# Stepwise substitutions in a minibinder against CheX

The target is the chemotaxis protein CheX from an uncultured Butyricicoccus species.

Target sequence: MNSLTHEQMQSILNNVMIGTTSQMANIDLKNQEFSLSDDLCTVNMMFAGNCEVTISLYADKSFLVRLTQEVLQEQEVTAEDVEDTAKEYLNVICGHLTRELFPLVNRPTKLSFPSFQNGRHTLDKETQYSCELYYINKDKDGVLLVLELSMHPNE

Starting binder sequence: MRDVRRVFENGRVRFEYSDLGSPEEEELLRRFLRSVAGIDDPIEIAHPHLRFLRELRRLRRAA

In silico complex, binder last:
Amino acid sequence: MNSLTHEQMQSILNNVMIGTTSQMANIDLKNQEFSLSDDLCTVNMMFAGNCEVTISLYADKSFLVRLTQEVLQEQEVTAEDVEDTAKEYLNVICGHLTRELFPLVNRPTKLSFPSFQNGRHTLDKETQYSCELYYINKDKDGVLLVLELSMHPNE
Amino acid sequence: MRDVRRVFENGRVRFEYSDLGSPEEEELLRRFLRSVAGIDDPIEIAHPHLRFLRELRRLRRAA
């Protein structure tokens, strides 16, 4: 790990999150703390190199429904549409992040497929670093982006 | 048609599709792959990809 401060990490994550959401779905996110609803979903992905990076989204289901409607340009969307869109959303976020985070991981060996779960699913792993950013859309639906770094558990 | 993999330089995004069960589903995949051929931007791929997944489910329900 070399030369990234916490503030630099927050800036990278924030730029990717706001930019991706605006470009993919025409949704303007605002940094704002919120309480996650009971009806939330979890999406996560990871990639590994010199360290293991896990990227997680915790989102109100209503946020993901709106995201899906905007991406597909349709009012009626199914639960399967929402799951697919949530996974693809994180896939796009991580696609941009791997480029920005390359100096930290040096050469990611593999980007995992996104995993979607209803409800809050936290990884029970020790991490050396975490960064959390809270966002709301115009309707006050929330999404939380979390980056976690883990050095040296051996495979 | 079994596994389809798509790898992007500097921001690798992978697609794997292994459960295509009909000629119609295979043709739908081929159309999707043609529509994103040569595109490296994950955002530009996302919309065609999501539409492909939706149409795939529609075909499966109709079968």
């Amino acid at each position: 790990m070399n030369s990234l401060t916490h503030e630099q990490m927050q800036s990278i994550l924030n730029n990717v999150m706001i930019g991706t959401t605006s470009q993919m779905a025409n949704i303007d996110l605002k940094n704002q703390e919120f309480s996650l609803s009971d009806d939330l979903c979890t999406v996560n992905m990871m990639f590994a190199g010199n360290c293991e990076v896990t990227i997680s989204l915790y989102a109100d289901k209503s946020f993901l429904v709106r995201l899906t409607q905007e991406v597909l340009q349709e009012q009626e969307v199914t639960a399967e549409d929402v799951e697919d869109t949530a996974k693809e959303y994180l896939n796009v976020i991580c696609g941009h992040l791997t480029r920005e985070l390359f100096p930290l991981v040096n050469r990611p060996t593999k980007l995992s497929f996104p995993s979607f779960q209803n409800g809050r699913h936290t990884l029970d792993k020790e991490t050396q670093y975490s960064c959390e950013l809270y966002y709301i859309n115009k309707d006050k639906d929330g999404v939380l982006l979390v980056l976690e770094l883990s050095m040296h558990p051996n495979e | 048609m079994r596994d389809v993999r798509r790898v992007f330089e500097n921001g690798r995004v992978r697609f794997e599709y292994s459960d295509l069960g009909s000629p119609e589903e295979e043709e739908l995949l081929r159309r999707f792959l043609r529509s994103v051929a040569g595109i490296d931007d994950p955002i530009e791929i996302a919309h065609p990809h999501l539409r492909f997944l939706r149409e795939l489910r529609r075909l499966r329900r109709a079968a």

Every structure and outcome here is a computational prediction, and none has been tested in the lab.

## Step 1: valine 13 to glycine, leucine 50 to glutamate

Binder Val13, on the second strand, only grazes CheX Asn91, while Leu50, on the second helix, packs against CheX Asp84, Thr85 and Glu88. What happens when they become glycine and glutamate?

Result: The variant is expected to be a much weaker binder, with no reliable placement on the target. Glutamate may be repelled by the acidic patch, and glycine may loosen the strand.

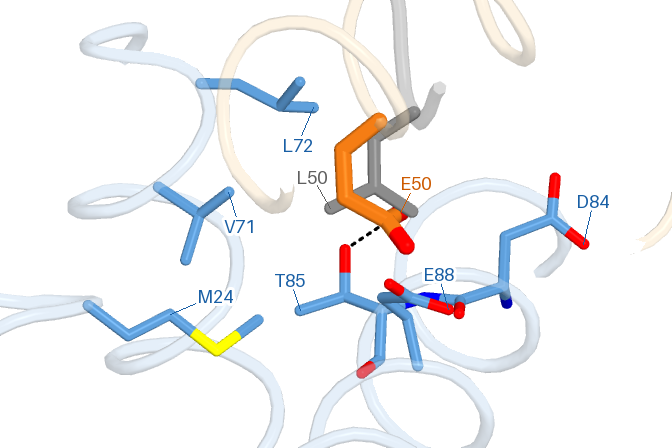
Leucine 50 to glutamate near CheX Asp84, Thr85 and Glu88, with the old side chain gray, the new one orange and target residues blue. The close-ups each come from a single predicted structure, whose polar contacts are dashed; only those that persist from model to model count as bonds in the text.

## Step 2: phenylalanine 15 to leucine, alanine 46 to glutamate

Binder Phe15, on the second strand, has no consistent target contact, and helical Ala46 rests against CheX Glu88. How do leucine and glutamate compare?

Result: The pair is predicted to be deleterious. The binder sits differently, and neither new residue keeps steady contact with CheX. Repulsion from its Glu88 is plausible, though Leu15 could also disturb the fold.

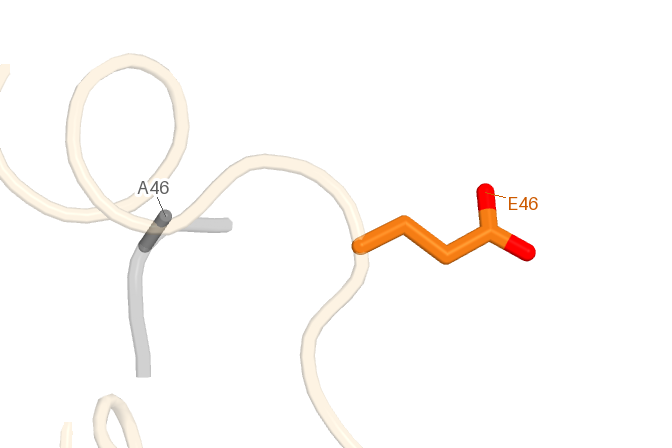
Alanine 46 to glutamate, with the old binder overlaid on the new pose and no target residue near enough to draw.

## Step 3: arginine 14 to glycine, leucine 50 to asparagine

The binder's Arg14 lies against CheX Phe113 from the second strand. What follows from making it glycine while Leu50, on the target's acidic patch, becomes asparagine?

Result: A much weaker binder is expected, and its position is uncertain. Both substitutions remove packing surface, so either could be responsible.

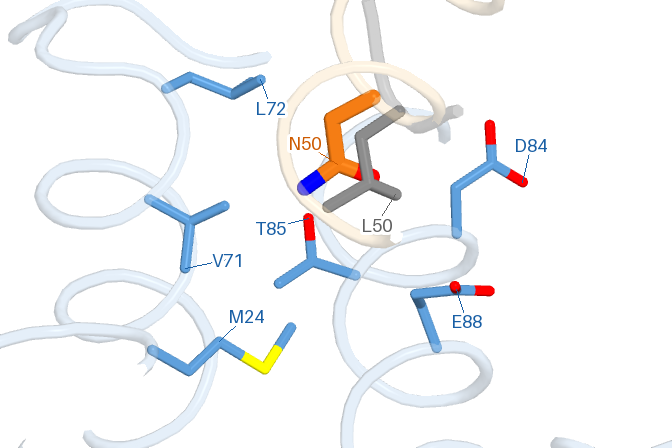
Leucine 50 to asparagine, overlaid on the earlier pose near CheX Asp84, Thr85 and Glu88.

## Step 4: aspartate 41 to glutamate, leucine 50 to threonine

Binder Asp41 sits in the loop before the second helix, without a lasting target contact. Does lengthening it to glutamate, with threonine replacing the packed Leu50, change the picture?

Result: Together they are predicted to be strongly deleterious, leaving no convincing complex. Threonine is shorter than leucine and less suited to helices, but the loop change may contribute too.

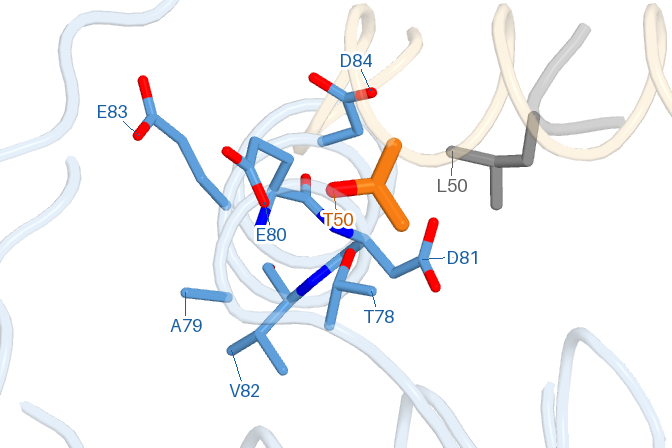
Leucine 50 to threonine, overlaid on the earlier pose, with CheX Thr78 through Asp84.

## Step 5: leucine 50 to aspartate

What does aspartate alone do in place of binder Leu50, against CheX Asp84, Thr85 and Glu88?

Result: This variant is expected to bind far more weakly, and it finds no dependable pose. A change at position 50 is therefore sufficient, probably through lost hydrophobic packing, with charge repulsion perhaps adding to the cost.

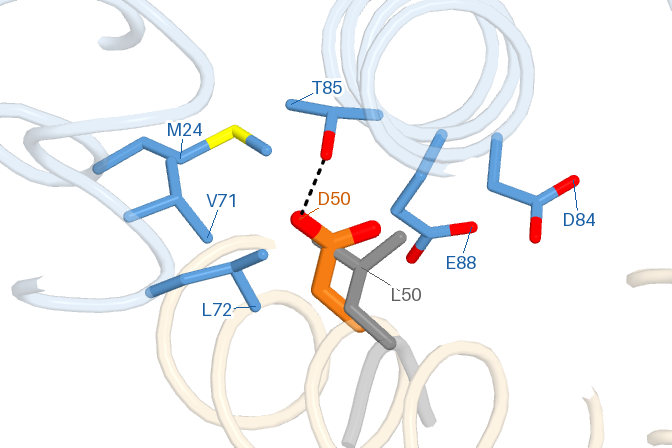
Leucine 50 to aspartate beside CheX Asp84, Thr85 and Glu88.

## Step 6: glutamate 16 to isoleucine

On the binder's second strand, Glu16 leans on CheX Phe113. How does hydrophobic isoleucine fare there?

Result: The substitution is predicted to be neutral and is not kept. Ile16 touches the same ring. Binder Arg6 gains a salt bridge with CheX Glu88, and binder Val7 and Phe8 reach CheX Phe113 and Gly95, respectively. Why these additions bring no benefit is unclear.

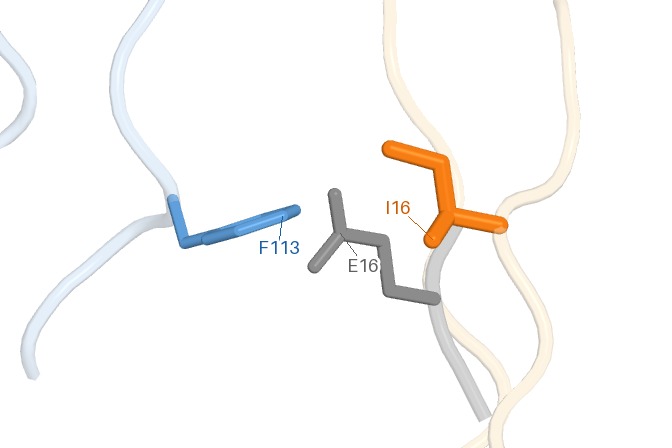
Glutamate 16 to isoleucine next to CheX Phe113.

## Step 7: leucine 50 to lysine

Two of binder Leu50's packing partners, CheX Asp84 and Glu88, are acidic. What does a positively charged lysine do here?

Result: Lysine is predicted to be highly deleterious, with no well-defined docking. Since both charges fare badly, the position probably needs leucine's nonpolar bulk. Even acidic residues have carbon stems to pack against.

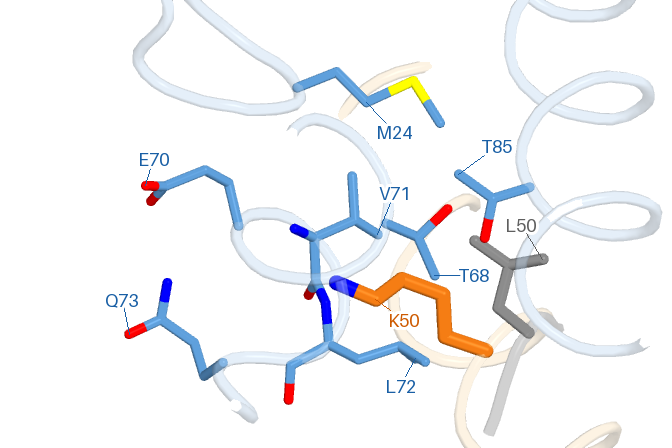
Leucine 50 to lysine, overlaid on the earlier pose, with CheX residues including Val71, Leu72 and Thr85.

## Step 8: arginine 6 to methionine

Arg6, on the binder's first strand, has no regular partner on CheX in the starting design. Does methionine make a difference?

Result: The variant is expected to be a stronger binder and becomes the best design so far. The pose shifts, with Met6 packing against CheX Glu88 and hydrogen bonding through its backbone to CheX Asn91. Binder Phe8 settles onto the target's Asn91, Val92 and Gly95, so the gain may come from seating the whole strand better.

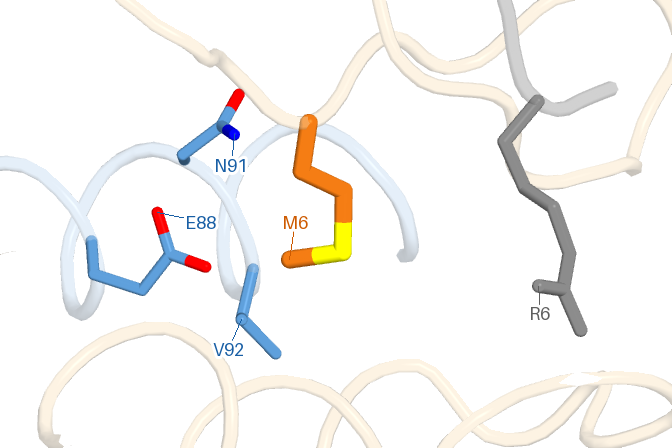
Arginine 6 to methionine near CheX Glu88, Asn91 and Val92, with the old binder overlaid on the new pose.

## Step 9: arginine 54 to glutamate, arginine 57 to proline

In the binder's second helix, Arg54 touches CheX Leu72 and forms salt bridges with its Glu74 and Asp81. Binder Arg57 touches CheX Glu80 and pairs with its Asp84. What do glutamate and proline do in their places?

Result: Predicted binding is far weaker, and no clear pose emerges. Charge reversal beside acidic residues and a helix-breaking proline are both plausible causes.

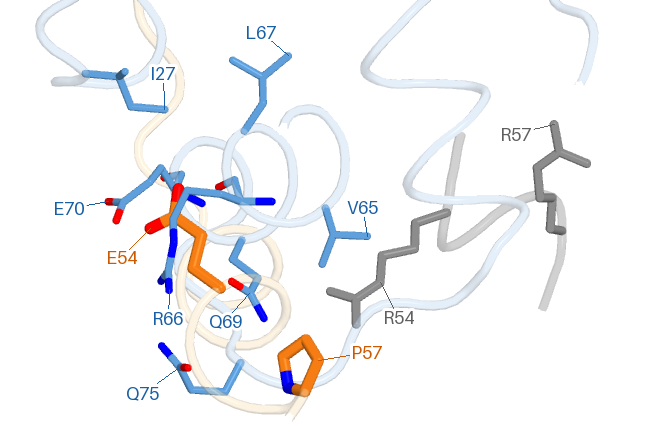
Arginine 54 to glutamate and arginine 57 to proline, overlaid on the earlier pose, with CheX residues including Arg66, Gln69 and Glu70.

## Step 10: phenylalanine 8 to lysine, alanine 46 to proline

Binder Phe8 now covers CheX Asn91, Val92, Gly95 and Leu111, while Ala46 still meets CheX Glu88. How does the design respond to lysine and proline?

Result: The combination is predicted to be severely deleterious, and the binder cannot be placed with confidence. Lysine gives up the ring's broad nonpolar surface, and proline may distort the helix; their effects cannot be separated.

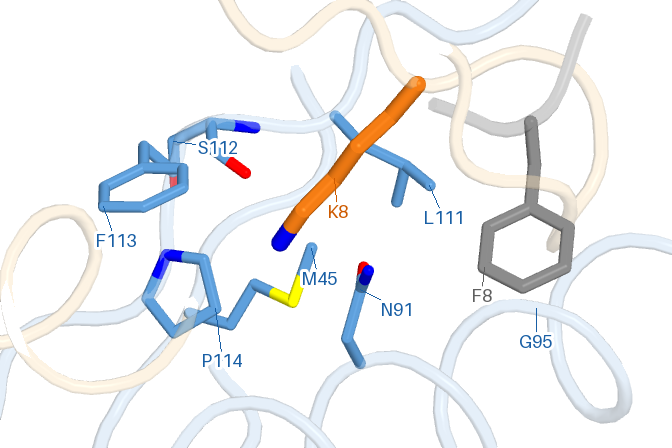
Phenylalanine 8 to lysine, overlaid on the earlier pose near CheX Asn91, Gly95 and Leu111.

## Step 11: isoleucine 43 to valine, histidine 49 to tyrosine

On the binder's second helix, Ile43 packs against CheX Gln23, Met24 and His96, and His49 hydrogen bonds to CheX Glu88. What comes of a smaller valine and a larger tyrosine?

Result: The pair is predicted to be beneficial, and both are carried forward. Val43 keeps the target's Gln23 and Met24 but loses His96. Tyr49 packs against CheX Glu88, which binder Met6 leaves, and binder Arg14 approaches the like-charged CheX Lys110. The broader ring may cover the glutamate better, but neither substitution can be credited alone.

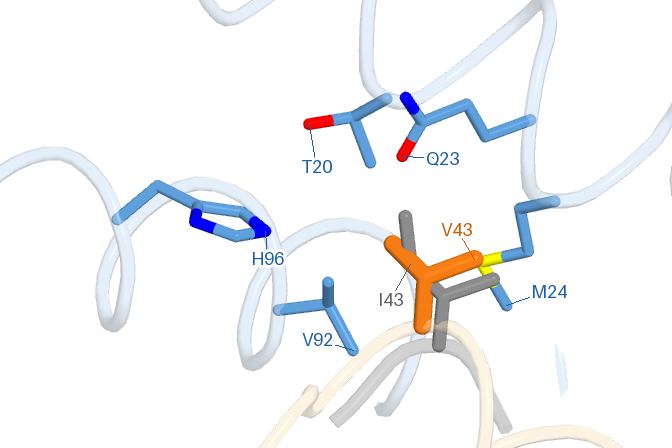
Isoleucine 43 to valine near CheX Gln23, Met24 and His96.

## Step 12: tyrosine 49 to glutamate

With binder Tyr49 resting on CheX Glu88, what is the effect of putting glutamate there?

Result: A weaker binder is expected, so tyrosine stays. Glu49 still touches the target's Glu88, but their negative charges probably repel. Binder Phe8 also loses CheX Val92, and binder Arg54 loses a hydrogen bond to the backbone of CheX Glu76.

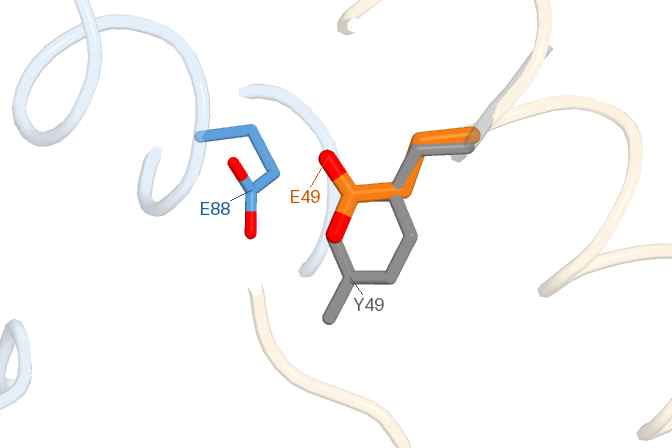
Tyrosine 49 to glutamate beside CheX Glu88.

## Step 13: phenylalanine 8 to arginine, arginine 54 to tyrosine

Binder Phe8 spans CheX Asn91, Val92, Gly95 and Leu111, and binder Arg54 pairs with CheX Glu74 and Asp81. What if arginine replaces the first and tyrosine the second?

Result: The exchange is predicted to be neutral and is not adopted. Arg8 keeps the target's Asn91 and Leu111, adding a backbone hydrogen bond to the latter, but loses Val92 and Gly95. Tyr54 packs against CheX Leu72 and Glu74 without salt bridges. Gains and losses may cancel.

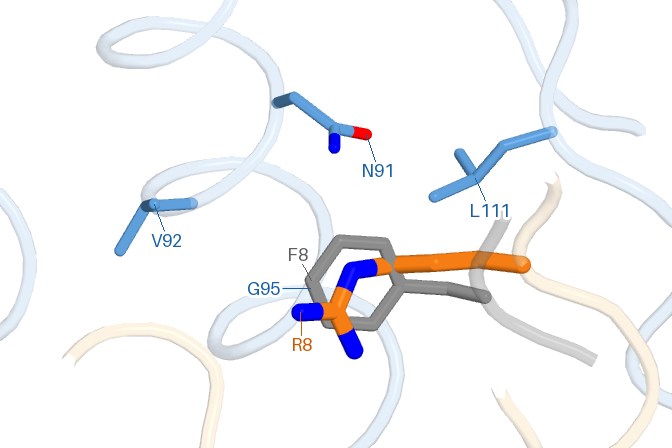
Phenylalanine 8 to arginine near CheX Asn91, Val92, Gly95 and Leu111.

## Step 14: phenylalanine 8 to arginine

What happens when binder Phe8, on that same patch, becomes arginine while Arg54 stays?

Result: On its own, the substitution is predicted to be deleterious. Arg8 forms a salt bridge with CheX Glu88 and hydrogen bonds to its Asn91 and Leu111, yet again leaves Val92 and Gly95 uncovered. Binder Met6 also loses its bond to CheX Asn91. The new polar contacts apparently cannot replace the packing, which suggests that Tyr54 compensated in step 13.

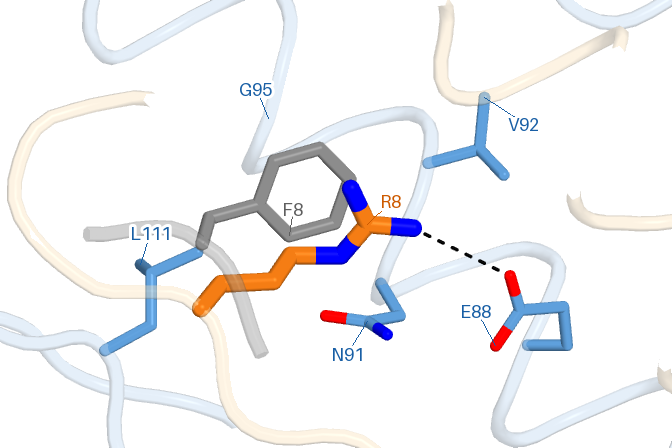
Phenylalanine 8 to arginine with CheX Glu88, Asn91, Val92, Gly95 and Leu111.

## Step 15: aspartate 41 to valine

The binder's loop residue Asp41 now just brushes CheX His96. How does valine behave there?

Result: The design is expected to be a far weaker binder, with no trustworthy pose. So marginal a contact does not explain this. Aspartate often caps the start of a helix, a role it may have here and one valine cannot fill.

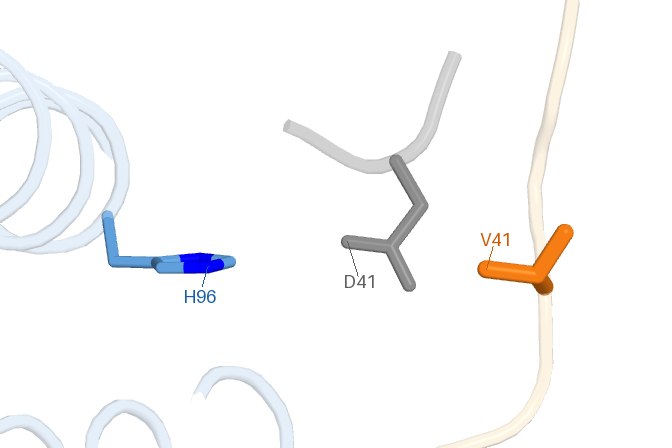
Aspartate 41 to valine, overlaid on the earlier pose beside CheX His96.

## Step 16: methionine 6 to isoleucine, phenylalanine 8 to methionine

Binder Met6 bonds through its backbone to CheX Asn91, and Phe8 packs against CheX Asn91, Val92, Gly95 and Leu111. Does swapping in other hydrophobic residues matter?

Result: The pair is predicted to be neutral, so the best design so far stands. Ile6 keeps the backbone bond, and Met8 touches everything the ring did. Position 8 seems to need nonpolar bulk more than aromaticity.

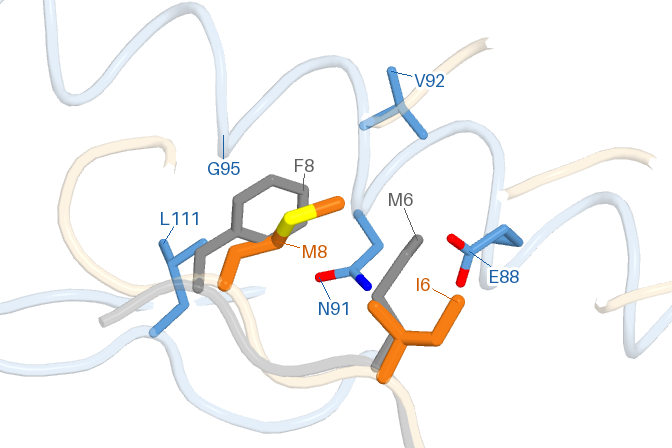
Methionine 6 to isoleucine and phenylalanine 8 to methionine near CheX Glu88, Asn91, Val92, Gly95 and Leu111.

## Step 17: aspartate 19 to proline, proline 42 to serine

Binder Asp19 lies in a loop with no persistent target contact, while Pro42, at the start of the second helix, packs against CheX Val92 and His96. What do proline and serine bring?

Result: This variant is expected to be a much stronger binder, and both substitutions are kept. Pro19 has no steady target contact either, and Ser42 retains only CheX Val92. Elsewhere, binder Met1 reaches CheX Phe113, and binder Arg2 forms a salt bridge with CheX Asp84. A stiffer loop or a relaxed helix start might help the N-terminus engage, but the contacts do not settle the cause.

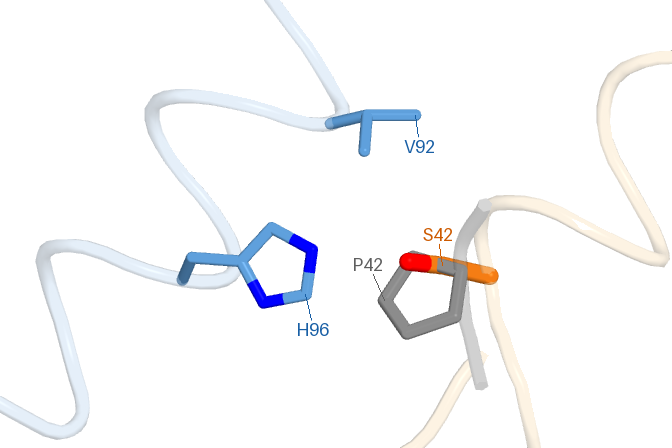
Proline 42 to serine beside CheX Val92 and His96.

## The final design

The best design overall comes from step 17 and carries Met6, Pro19, Ser42, Val43 and Tyr49. It is expected to be a much stronger binder than the starting design, and its interface is predicted with confidence.

Final binder sequence: MRDVRMVFENGRVRFEYSPLGSPEEEELLRRFLRSVAGIDDSVEIAHPYLRFLRELRRLRRAA

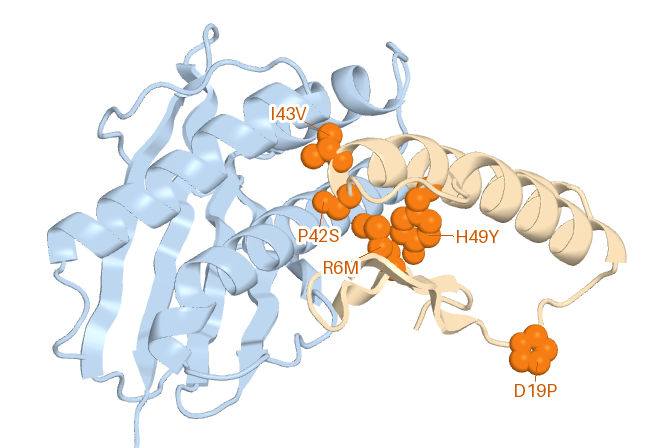
The final complex, with CheX pale blue, the binder pale orange and side chains that differ from the start as orange spheres.

## What CheX wants from a binder

The predictions favor a helix that combines nonpolar packing with positive charge. Binder Leu50 appears central, lying against CheX Asp84, Thr85 and Glu88, with Tyr49 and Leu53 alongside. Binder arginines 54, 57 and 61 meet the target's acidic Glu74, Glu80, Asp81 and Asp84, although tyrosine may also serve at 54. Earlier in the helix, Val43 and His47 hold CheX Met24, and Ser42 touches its Val92.

On the binder's first strand, the predictions favor methionine or isoleucine at 6, with the backbone bonded to CheX Asn91, and phenylalanine or methionine at 8, covering the target's Val92, Gly95 and Leu111. Binder Met1, Arg5 and Val7 gather around CheX Phe113, while Arg2 pairs with its Asp84 and Glu88.

In the binder, the predictions argue against polar or charged residues at 50, glutamate at 49, a lone switch to arginine at 8 and valine at 41. Glutamate at 46 or 54 and proline at 46 or 57 also look risky, though each was tried only alongside another substitution.